Client: The target is an OmpA family membrane protein from Desulfuromonas soudanensis, possibly just one domain of it.

Target sequence: MVEGHTDSVGPAAFNLQLSLIRAEKVRRTLIERYGVSAERVEARGFGESLPQADNSTPEGRQKNRRVLVRLLR

Starting nanobody, numbered sequentially: QVQLVESGGGLVQAGGSLRLSCAVSGRTFNTVEMGWFRQAPGKEREFVATIFVIDDNTLYADSVKGRFTISRDTAKNMVFLQMNSLKIEDTALYYCAVSKLRVQRGDLVTFEGDYWGQGTQVTVSS

A model of the two together, with the target as the first chain:
Amino acid sequence: MVEGHTDSVGPAAFNLQLSLIRAEKVRRTLIERYGVSAERVEARGFGESLPQADNSTPEGRQKNRRVLVRLLR
Amino acid sequence: QVQLVESGGGLVQAGGSLRLSCAVSGRTFNTVEMGWFRQAPGKEREFVATIFVIDDNTLYADSVKGRFTISRDTAKNMVFLQMNSLKIEDTALYYCAVSKLRVQRGDLVTFEGDYWGQGTQVTVSS
Repeated sequence: MVEGHTDSVGPAAFNLQLSLIRAEKVRRTLIERYGVSAERVEARGFGESLPQADNSTPEGRQKNRRVLVRLLR
Repeated sequence: QVQLVESGGGLVQAGGSLRLSCAVSGRTFNTVEMGWFRQAPGKEREFVATIFVIDDNTLYADSVKGRFTISRDTAKNMVFLQMNSLKIEDTALYYCAVSKLRVQRGDLVTFEGDYWGQGTQVTVSS
């Protein structure tokens, strides 16, 4: 029988797409509002592919909706 | 230190409309997203809609797409959720939320729902 909490379940493609959109908005904010050079900013969304926390809890699901924007040297 | 106050909830018949408002005050300089979440009894809080501060682009949960519209008034520091064609399953406590930019070397974590209001109840009846 299926198990794992249903609340952590969403289409992986949708969660990844949302993460990528958020990452790009953060990248633009750093460039346009904070003056960071475009070549210094790398943006990725992770969706559910690299969980940092327990998806069976609301707090874990919140943390797993993270985006990664990396400042390059 | 952001303060959020929701209003506009109430009882409405299925097919009806409501408009939720959120007054946002305090230190909002580094806000990157403003949005709405909801929590039905016995269920976990779920994403409803968000608007990005940088370009006012919007995203919606599939369950509300085409029926709900998020917007904001920058001069009044308000966020709105226009809810049309309401269904019984839209019944929930609706929360306004904002997320601030967090920048760390190597990683950046955003949209954690850093600040939340107390919520406004929406009840949809047959």

Consultant: All structures and changes in binding here come from prediction, not measurement.

Client: The first trial swaps the binder's phenylalanine 52 to isoleucine and valine 103 to arginine. Phe52, in CDR2, rests on target Ile21, Arg22 and Lys25; Val103, in CDR3, grazes target Leu30. Would this variant bind better or worse than the starting design?

Consultant: Worse, by prediction, with no reliable pose. Isoleucine may cover those long side chains less well than a flat ring, but the arginine could also be responsible.

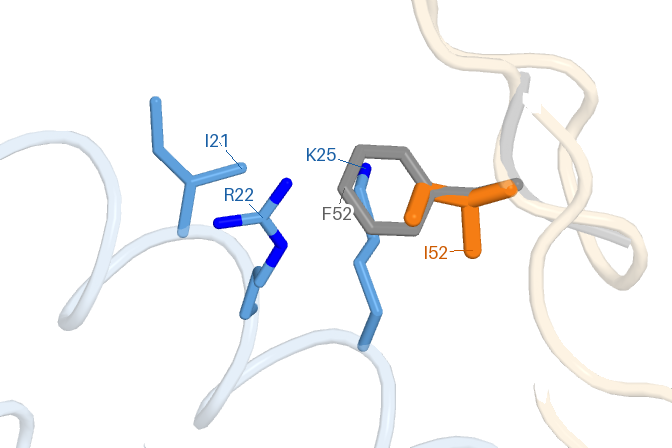
Phenylalanine 52 to isoleucine, overlaid on the earlier pose by target Ile21, Arg22 and Lys25, with the old side chain gray, the new orange and target residues blue. Throughout, dashed lines are the polar contacts of just the one model drawn; the discussion ignores those that don't recur across predictions.

Client: Is binding worse or better with threonine 110 to methionine? This CDR3 threonine makes no consistent target contact.

Consultant: Better, the prediction says, so this becomes the running best. Met110 packs against target Arg22, Val26 and Val67 and forms a backbone hydrogen bond with Val67. Its long nonpolar chain probably anchors CDR3 between helix and strand. The pose shifts: binder Phe111 reaches target Lys63, binder Glu112 pairs with target Arg22, and binder Phe29 leaves target Tyr34.

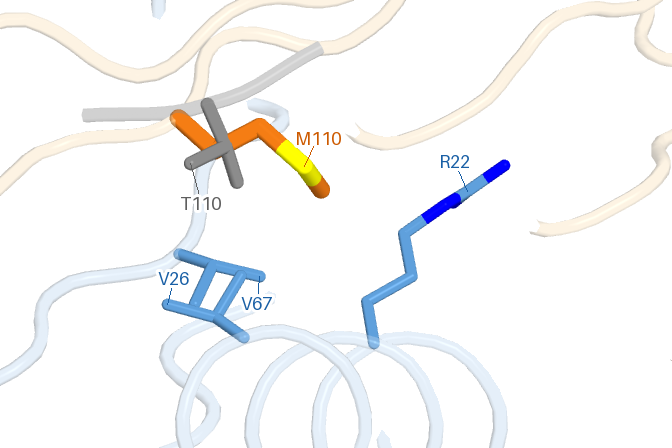
Threonine 110 to methionine, with target Arg22, Val26 and Val67.

Client: Binder Val53 brushes target Arg33, and Phe111 lies against target Lys63 and Arg66. True or false: valine 53 to phenylalanine plus phenylalanine 111 to aspartate strengthens binding.

Consultant: False; predicted binding is essentially unchanged, and neither swap is kept. Phe53 still only brushes the target, while Asp111 forms a salt bridge with target Arg66, perhaps offsetting the lost packing.

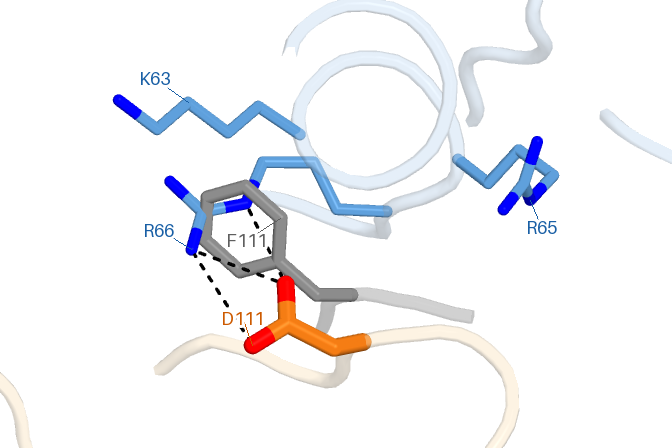
Phenylalanine 111 to aspartate, with target Lys63, Arg65 and Arg66.

Client: Does binding get worse or better with phenylalanine 52 to glutamate and valine 53 to tryptophan? The originals touch target Ile21, Arg22 and Lys25 and, faintly, Arg33, respectively.

Consultant: Much worse, the modelling suggests, and no convincing complex emerges. Despite the positive charges nearby, glutamate may be a poor substitute for the ring's packing, or tryptophan may be too bulky.

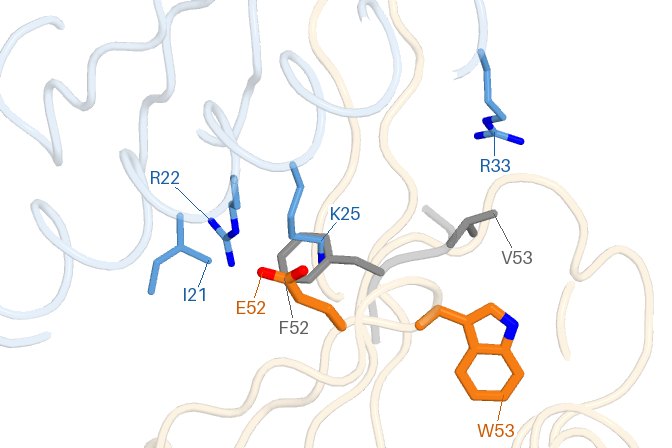
Phenylalanine 52 to glutamate and valine 53 to tryptophan, with target Ile21, Arg22, Lys25 and Arg33.

Client: Now phenylalanine 52 to leucine, isoleucine 54 to threonine and leucine 108 to isoleucine. Beside Phe52's patch, binder Ile54 contacts target Lys25, Arg28, Glu32 and Arg33. Binder Leu108 packs on target Leu30 and Val69, bonding to Val69's backbone. Is binding diminished?

Consultant: Yes, greatly diminished in the prediction, with no trustworthy pose. Three packing residues change together, so the blame cannot be assigned.

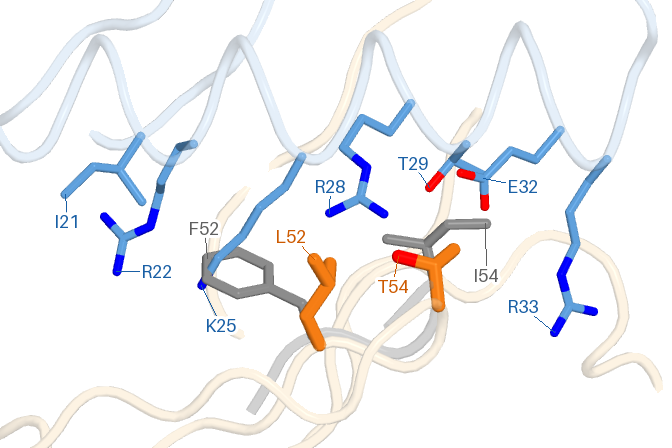
Isoleucine 54 to threonine and phenylalanine 52 to leucine, with target Ile21, Arg22, Lys25, Arg28, Glu32 and Arg33.

Client: Binder Glu112 forms salt bridges with target Arg22 and Arg65, plus backbone hydrogen bonds to Gln62 and Arg65. Would glutamate 112 to glycine bind better or worse than the running best?

Consultant: Neither; it is predicted to be about the same and is not kept. Glycine retains the backbone bonds, and binder Leu59 gains target Phe14. The salt bridges here appear dispensable.

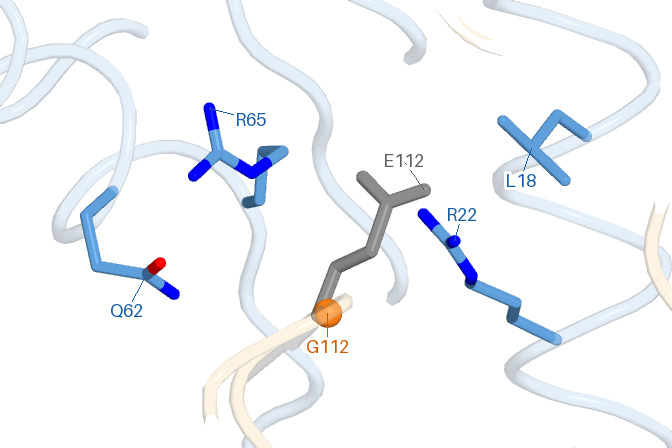
Glutamate 112 to glycine, with target Arg22, Gln62 and Arg65.

Client: Is binding worse or better with glutamate 33 to glycine and phenylalanine 111 to methionine? Glu33, in CDR1, pairs with target Arg22; Phe111 meets target Lys63 and Arg66.

Consultant: Far worse, as computed, with no dependable pose. Position 111 tolerated aspartate earlier, so I suspect the lost Glu33 salt bridge, though this trial does not isolate it.

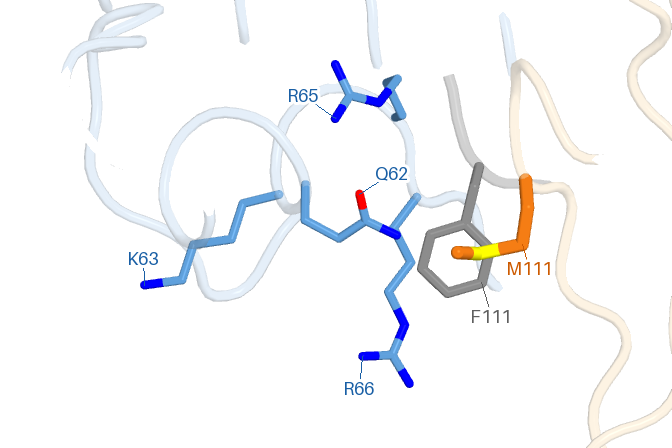
Phenylalanine 111 to methionine, with target Gln62, Lys63, Arg65 and Arg66.

Client: Binder Phe52 covers target Ile21, Arg22 and Lys25, and Leu101 in CDR3 touches target Val26. True or false: phenylalanine 52 to tyrosine with leucine 101 to isoleucine strengthens binding.

Consultant: False; predicted binding weakens and the pose becomes uncertain. Both swaps are conservative, so at least one site may be sensitive to a mere added hydroxyl or shifted branch.

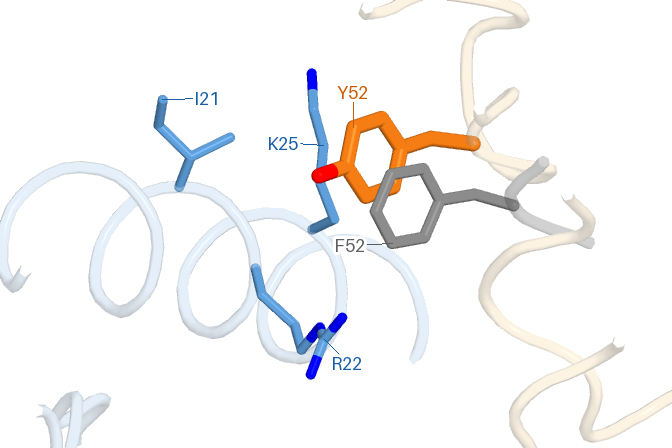
Phenylalanine 52 to tyrosine, with target Ile21, Arg22 and Lys25.

Client: Can you tell me whether binding gets worse or better with aspartate 55 to glycine and leucine 108 to asparagine? Asp55 forms salt bridges with target Lys25 and Arg28; Leu108 sits against target Leu30 and Val69.

Consultant: Far worse, most likely, and the prediction settles on no pose. Removing those charge pairs or putting a polar amide on a nonpolar patch could each explain it.

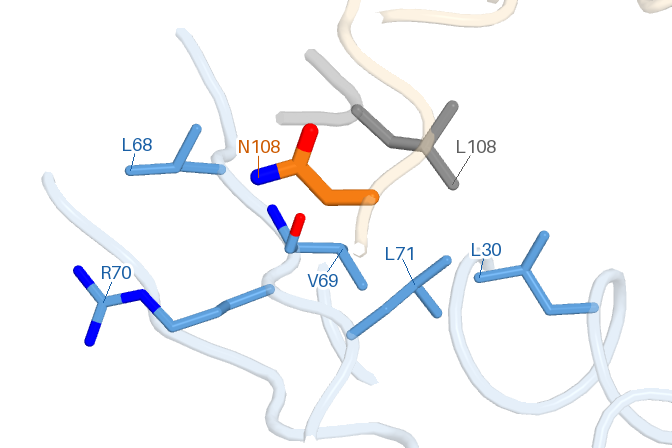
Leucine 108 to asparagine, overlaid on the earlier pose by target Leu30 and Val69.

Client: Take leucine 108 to methionine and glutamate 112 to glutamine. Leu108 contacts target Leu30 and Val69, while Glu112 pairs with target Arg22 and Arg65. Is binding diminished?

Consultant: No, it is predicted to be enhanced, and both swaps enter the running best. Met108 keeps leucine's contacts and adds target Tyr34. Gln112 gives up the salt bridges but retains the packing and backbone bonds, and hydrogen-bonds to target Arg65. Binder Phe29 also gains target Arg33 and Tyr34. Methionine's reach may help, but the credit cannot be divided.

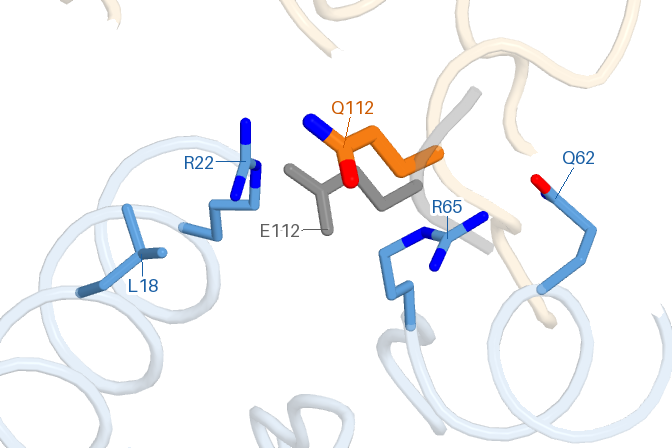
Glutamate 112 to glutamine, with target Arg22, Gln62 and Arg65.

Client: Next are glutamate 33 to aspartate, methionine 108 to glutamine and methionine 110 to phenylalanine. Glu33 pairs with target Arg22, Met108 touches target Leu30, Tyr34 and Val69, and Met110 touches target Val26 and Val67. Would this bind better or worse than the running best?

Consultant: Much worse, by prediction, with no credible pose. A shorter acid, a polar group at 108 or a rigid ring at 110 might each spoil the fit.

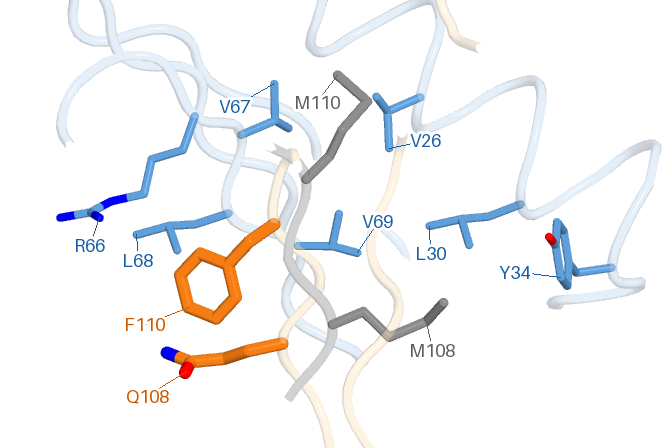
Methionine 108 to glutamine and methionine 110 to phenylalanine, with target Val26, Leu30, Tyr34, Val67 and Val69.

Client: Is binding worse or better with threonine 31 to valine, glutamate 33 to methionine and asparagine 57 to leucine? Glu33 has its salt bridge to target Arg22; Thr31 and Asn57 just skim target Arg33 and Lys25, respectively.

Consultant: Far worse in the modelling, which finds no reliable complex. The other two residues contribute little contact, so losing Glu33's charge is the likeliest cause.

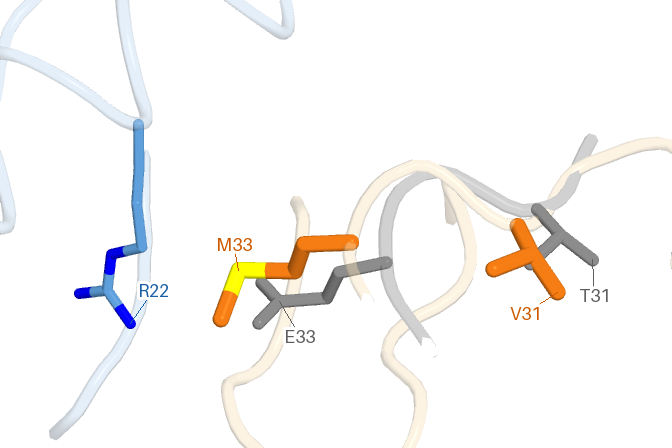
Glutamate 33 to methionine and threonine 31 to valine, with target Arg22.

Client: Binder Ile54 now packs against target Arg28 and Glu32, and Asn57 skims target Lys25. True or false: isoleucine 54 to valine with asparagine 57 to phenylalanine strengthens binding.

Consultant: False; computed binding hardly changes, and the running best stays. Val54 contacts target Arg28 and Thr29, and Phe57 lies on target Ile21 and Lys25. Valine may suffice, or the new ring may offset a loss.

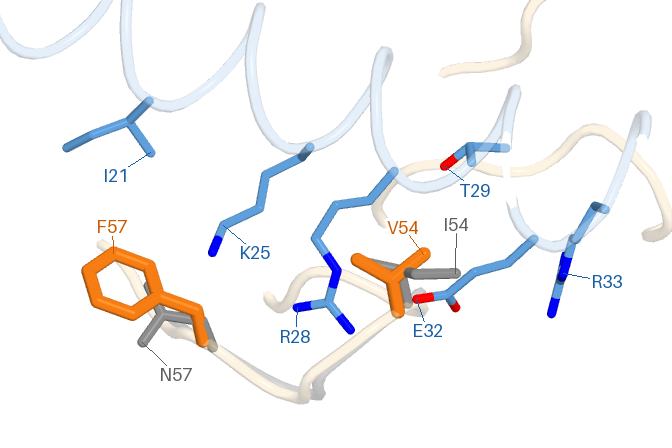
Isoleucine 54 to valine and asparagine 57 to phenylalanine, with target Ile21, Lys25, Arg28, Thr29 and Glu32.

Client: Does binding get worse or better with leucine 101 to arginine alone? The leucine rests on target Val26.

Consultant: Far worse, the prediction indicates, with no stable placement. Arginine probably forces a long, charged side chain into a nonpolar spot on an already arginine-rich target.

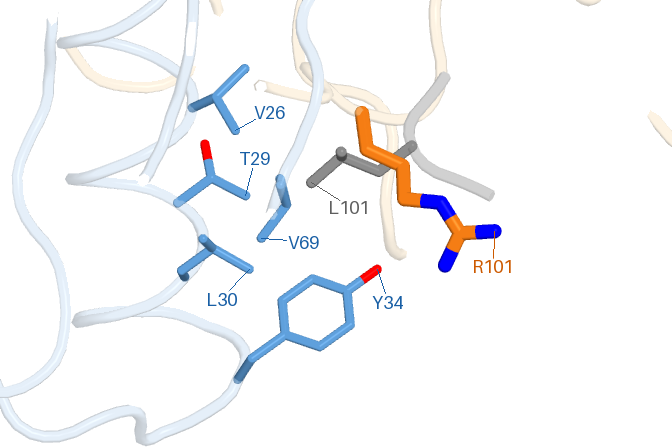
Leucine 101 to arginine, overlaid on the earlier pose by target Val26, Thr29 and Leu30.

Client: Is binding diminished with isoleucine 54 to glycine? The isoleucine leans on target Arg28 and Glu32.

Consultant: Yes, predicted binding drops sharply. Gly54 makes no lasting contact, binder Asp55 loses its packing on target Lys25, and binder Phe29 leaves target Arg33 and Tyr34. A side chain here seems to steady the neighbouring contacts too.

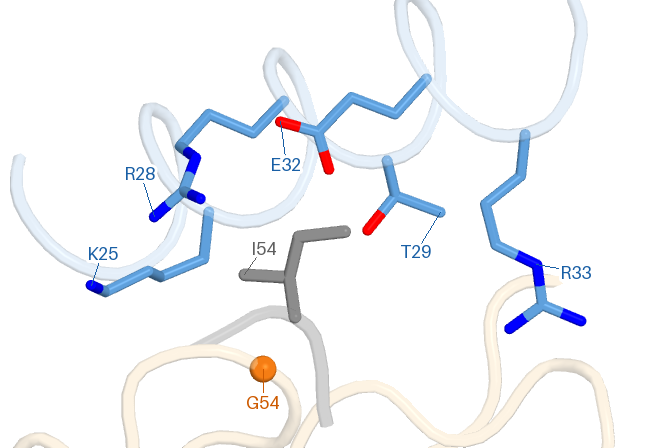
Isoleucine 54 to glycine, with target Lys25, Arg28, Glu32 and Arg33.

Client: Consider asparagine 30 to leucine, valine 103 to alanine and phenylalanine 111 to tyrosine. Asn30 grazes target Tyr34, Val103 has no regular contact, and Phe111 packs on target Lys63 and Arg66. Would this bind better or worse than the running best?

Consultant: Better, as modelled, so all three carry forward. Binder Leu30 packs on target Tyr34 and adds a backbone hydrogen bond, Tyr111 keeps the same partners, and Ala103 stays clear. Binder Leu101 gains target Leu30 and binder Asp107 gains target Arg70, while binder Phe29 loses target Arg33 and Tyr34. The new leucine plausibly helps, but is not tested alone.

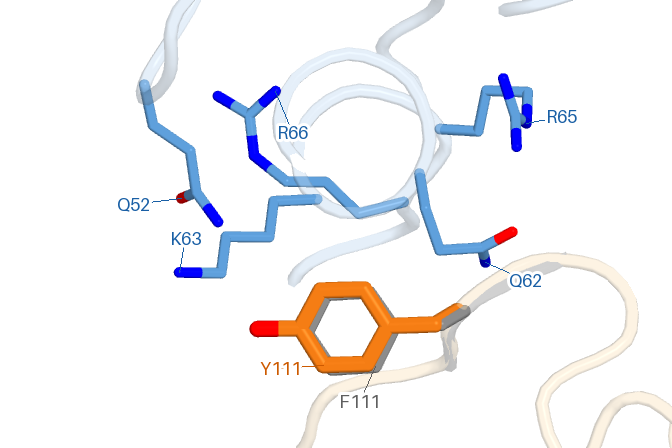
Phenylalanine 111 to tyrosine, with target Lys63, Arg65 and Arg66.

Client: Is binding worse or better with phenylalanine 52 to isoleucine, aspartate 55 to glutamine and tyrosine 111 to phenylalanine? Phe52 covers target Ile21, Arg22 and Lys25, Asp55 pairs with target Lys25 and Arg28, and Tyr111 meets target Lys63 and Arg66.

Consultant: Far worse, by prediction, with no clear pose. Earlier running bests carried Phe111, so the lost ring at 52 or charge at 55 is more suspect.

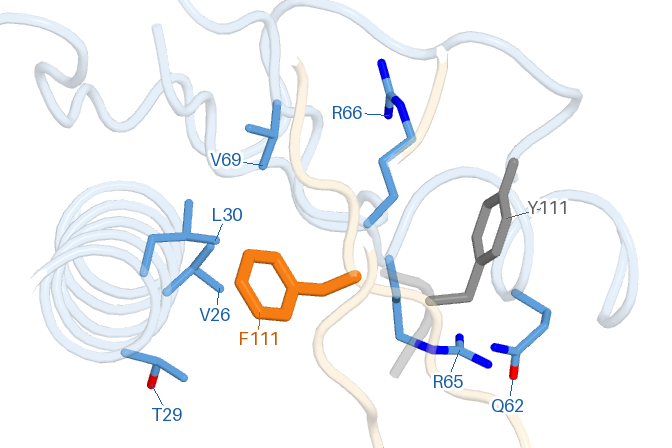
Tyrosine 111 to phenylalanine, overlaid on the earlier pose by target Gln62, Arg65 and Arg66.

Client: Which design is best overall?

Consultant: The one carrying Leu30, Ala103, Met108, Met110, Tyr111 and Gln112. It is predicted to bind far better than the start, with a confidently modelled interface.

Its sequence: QVQLVESGGGLVQAGGSLRLSCAVSGRTFLTVEMGWFRQAPGKEREFVATIFVIDDNTLYADSVKGRFTISRDTAKNMVFLQMNSLKIEDTALYYCAVSKLRAQRGDMVMYQGDYWGQGTQVTVSS

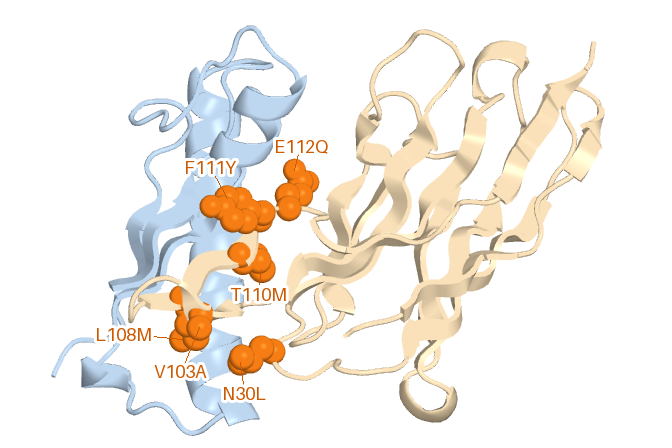
The final complex, target pale blue and binder pale orange, with side chains that differ from the start as orange spheres.

Client: What does this target want from a binder?

Consultant: Along the target helix, the predictions favor Phe52 over target Ile21, Arg22 and Lys25, a branched nonpolar residue at 54, and the acids Glu33, facing target Arg22, and Asp55, facing target Lys25 and Arg28. Every variant replacing Phe52, Glu33 or Asp55 fares worse, though always with other swaps present.

In CDR3, they favor Leu101 against target Val26 and Leu30, and methionines at 108 and 110, whose backbones pair with the target strand at Val69 and Val67. Met110 is the only gain traced to a single swap. Binder Leu30 appears to suit target Tyr34, while positions 111 and 112 are more forgiving.

The clearest things to avoid are arginine at 101 and glycine at 54; polar residues at 108 also look unfavorable.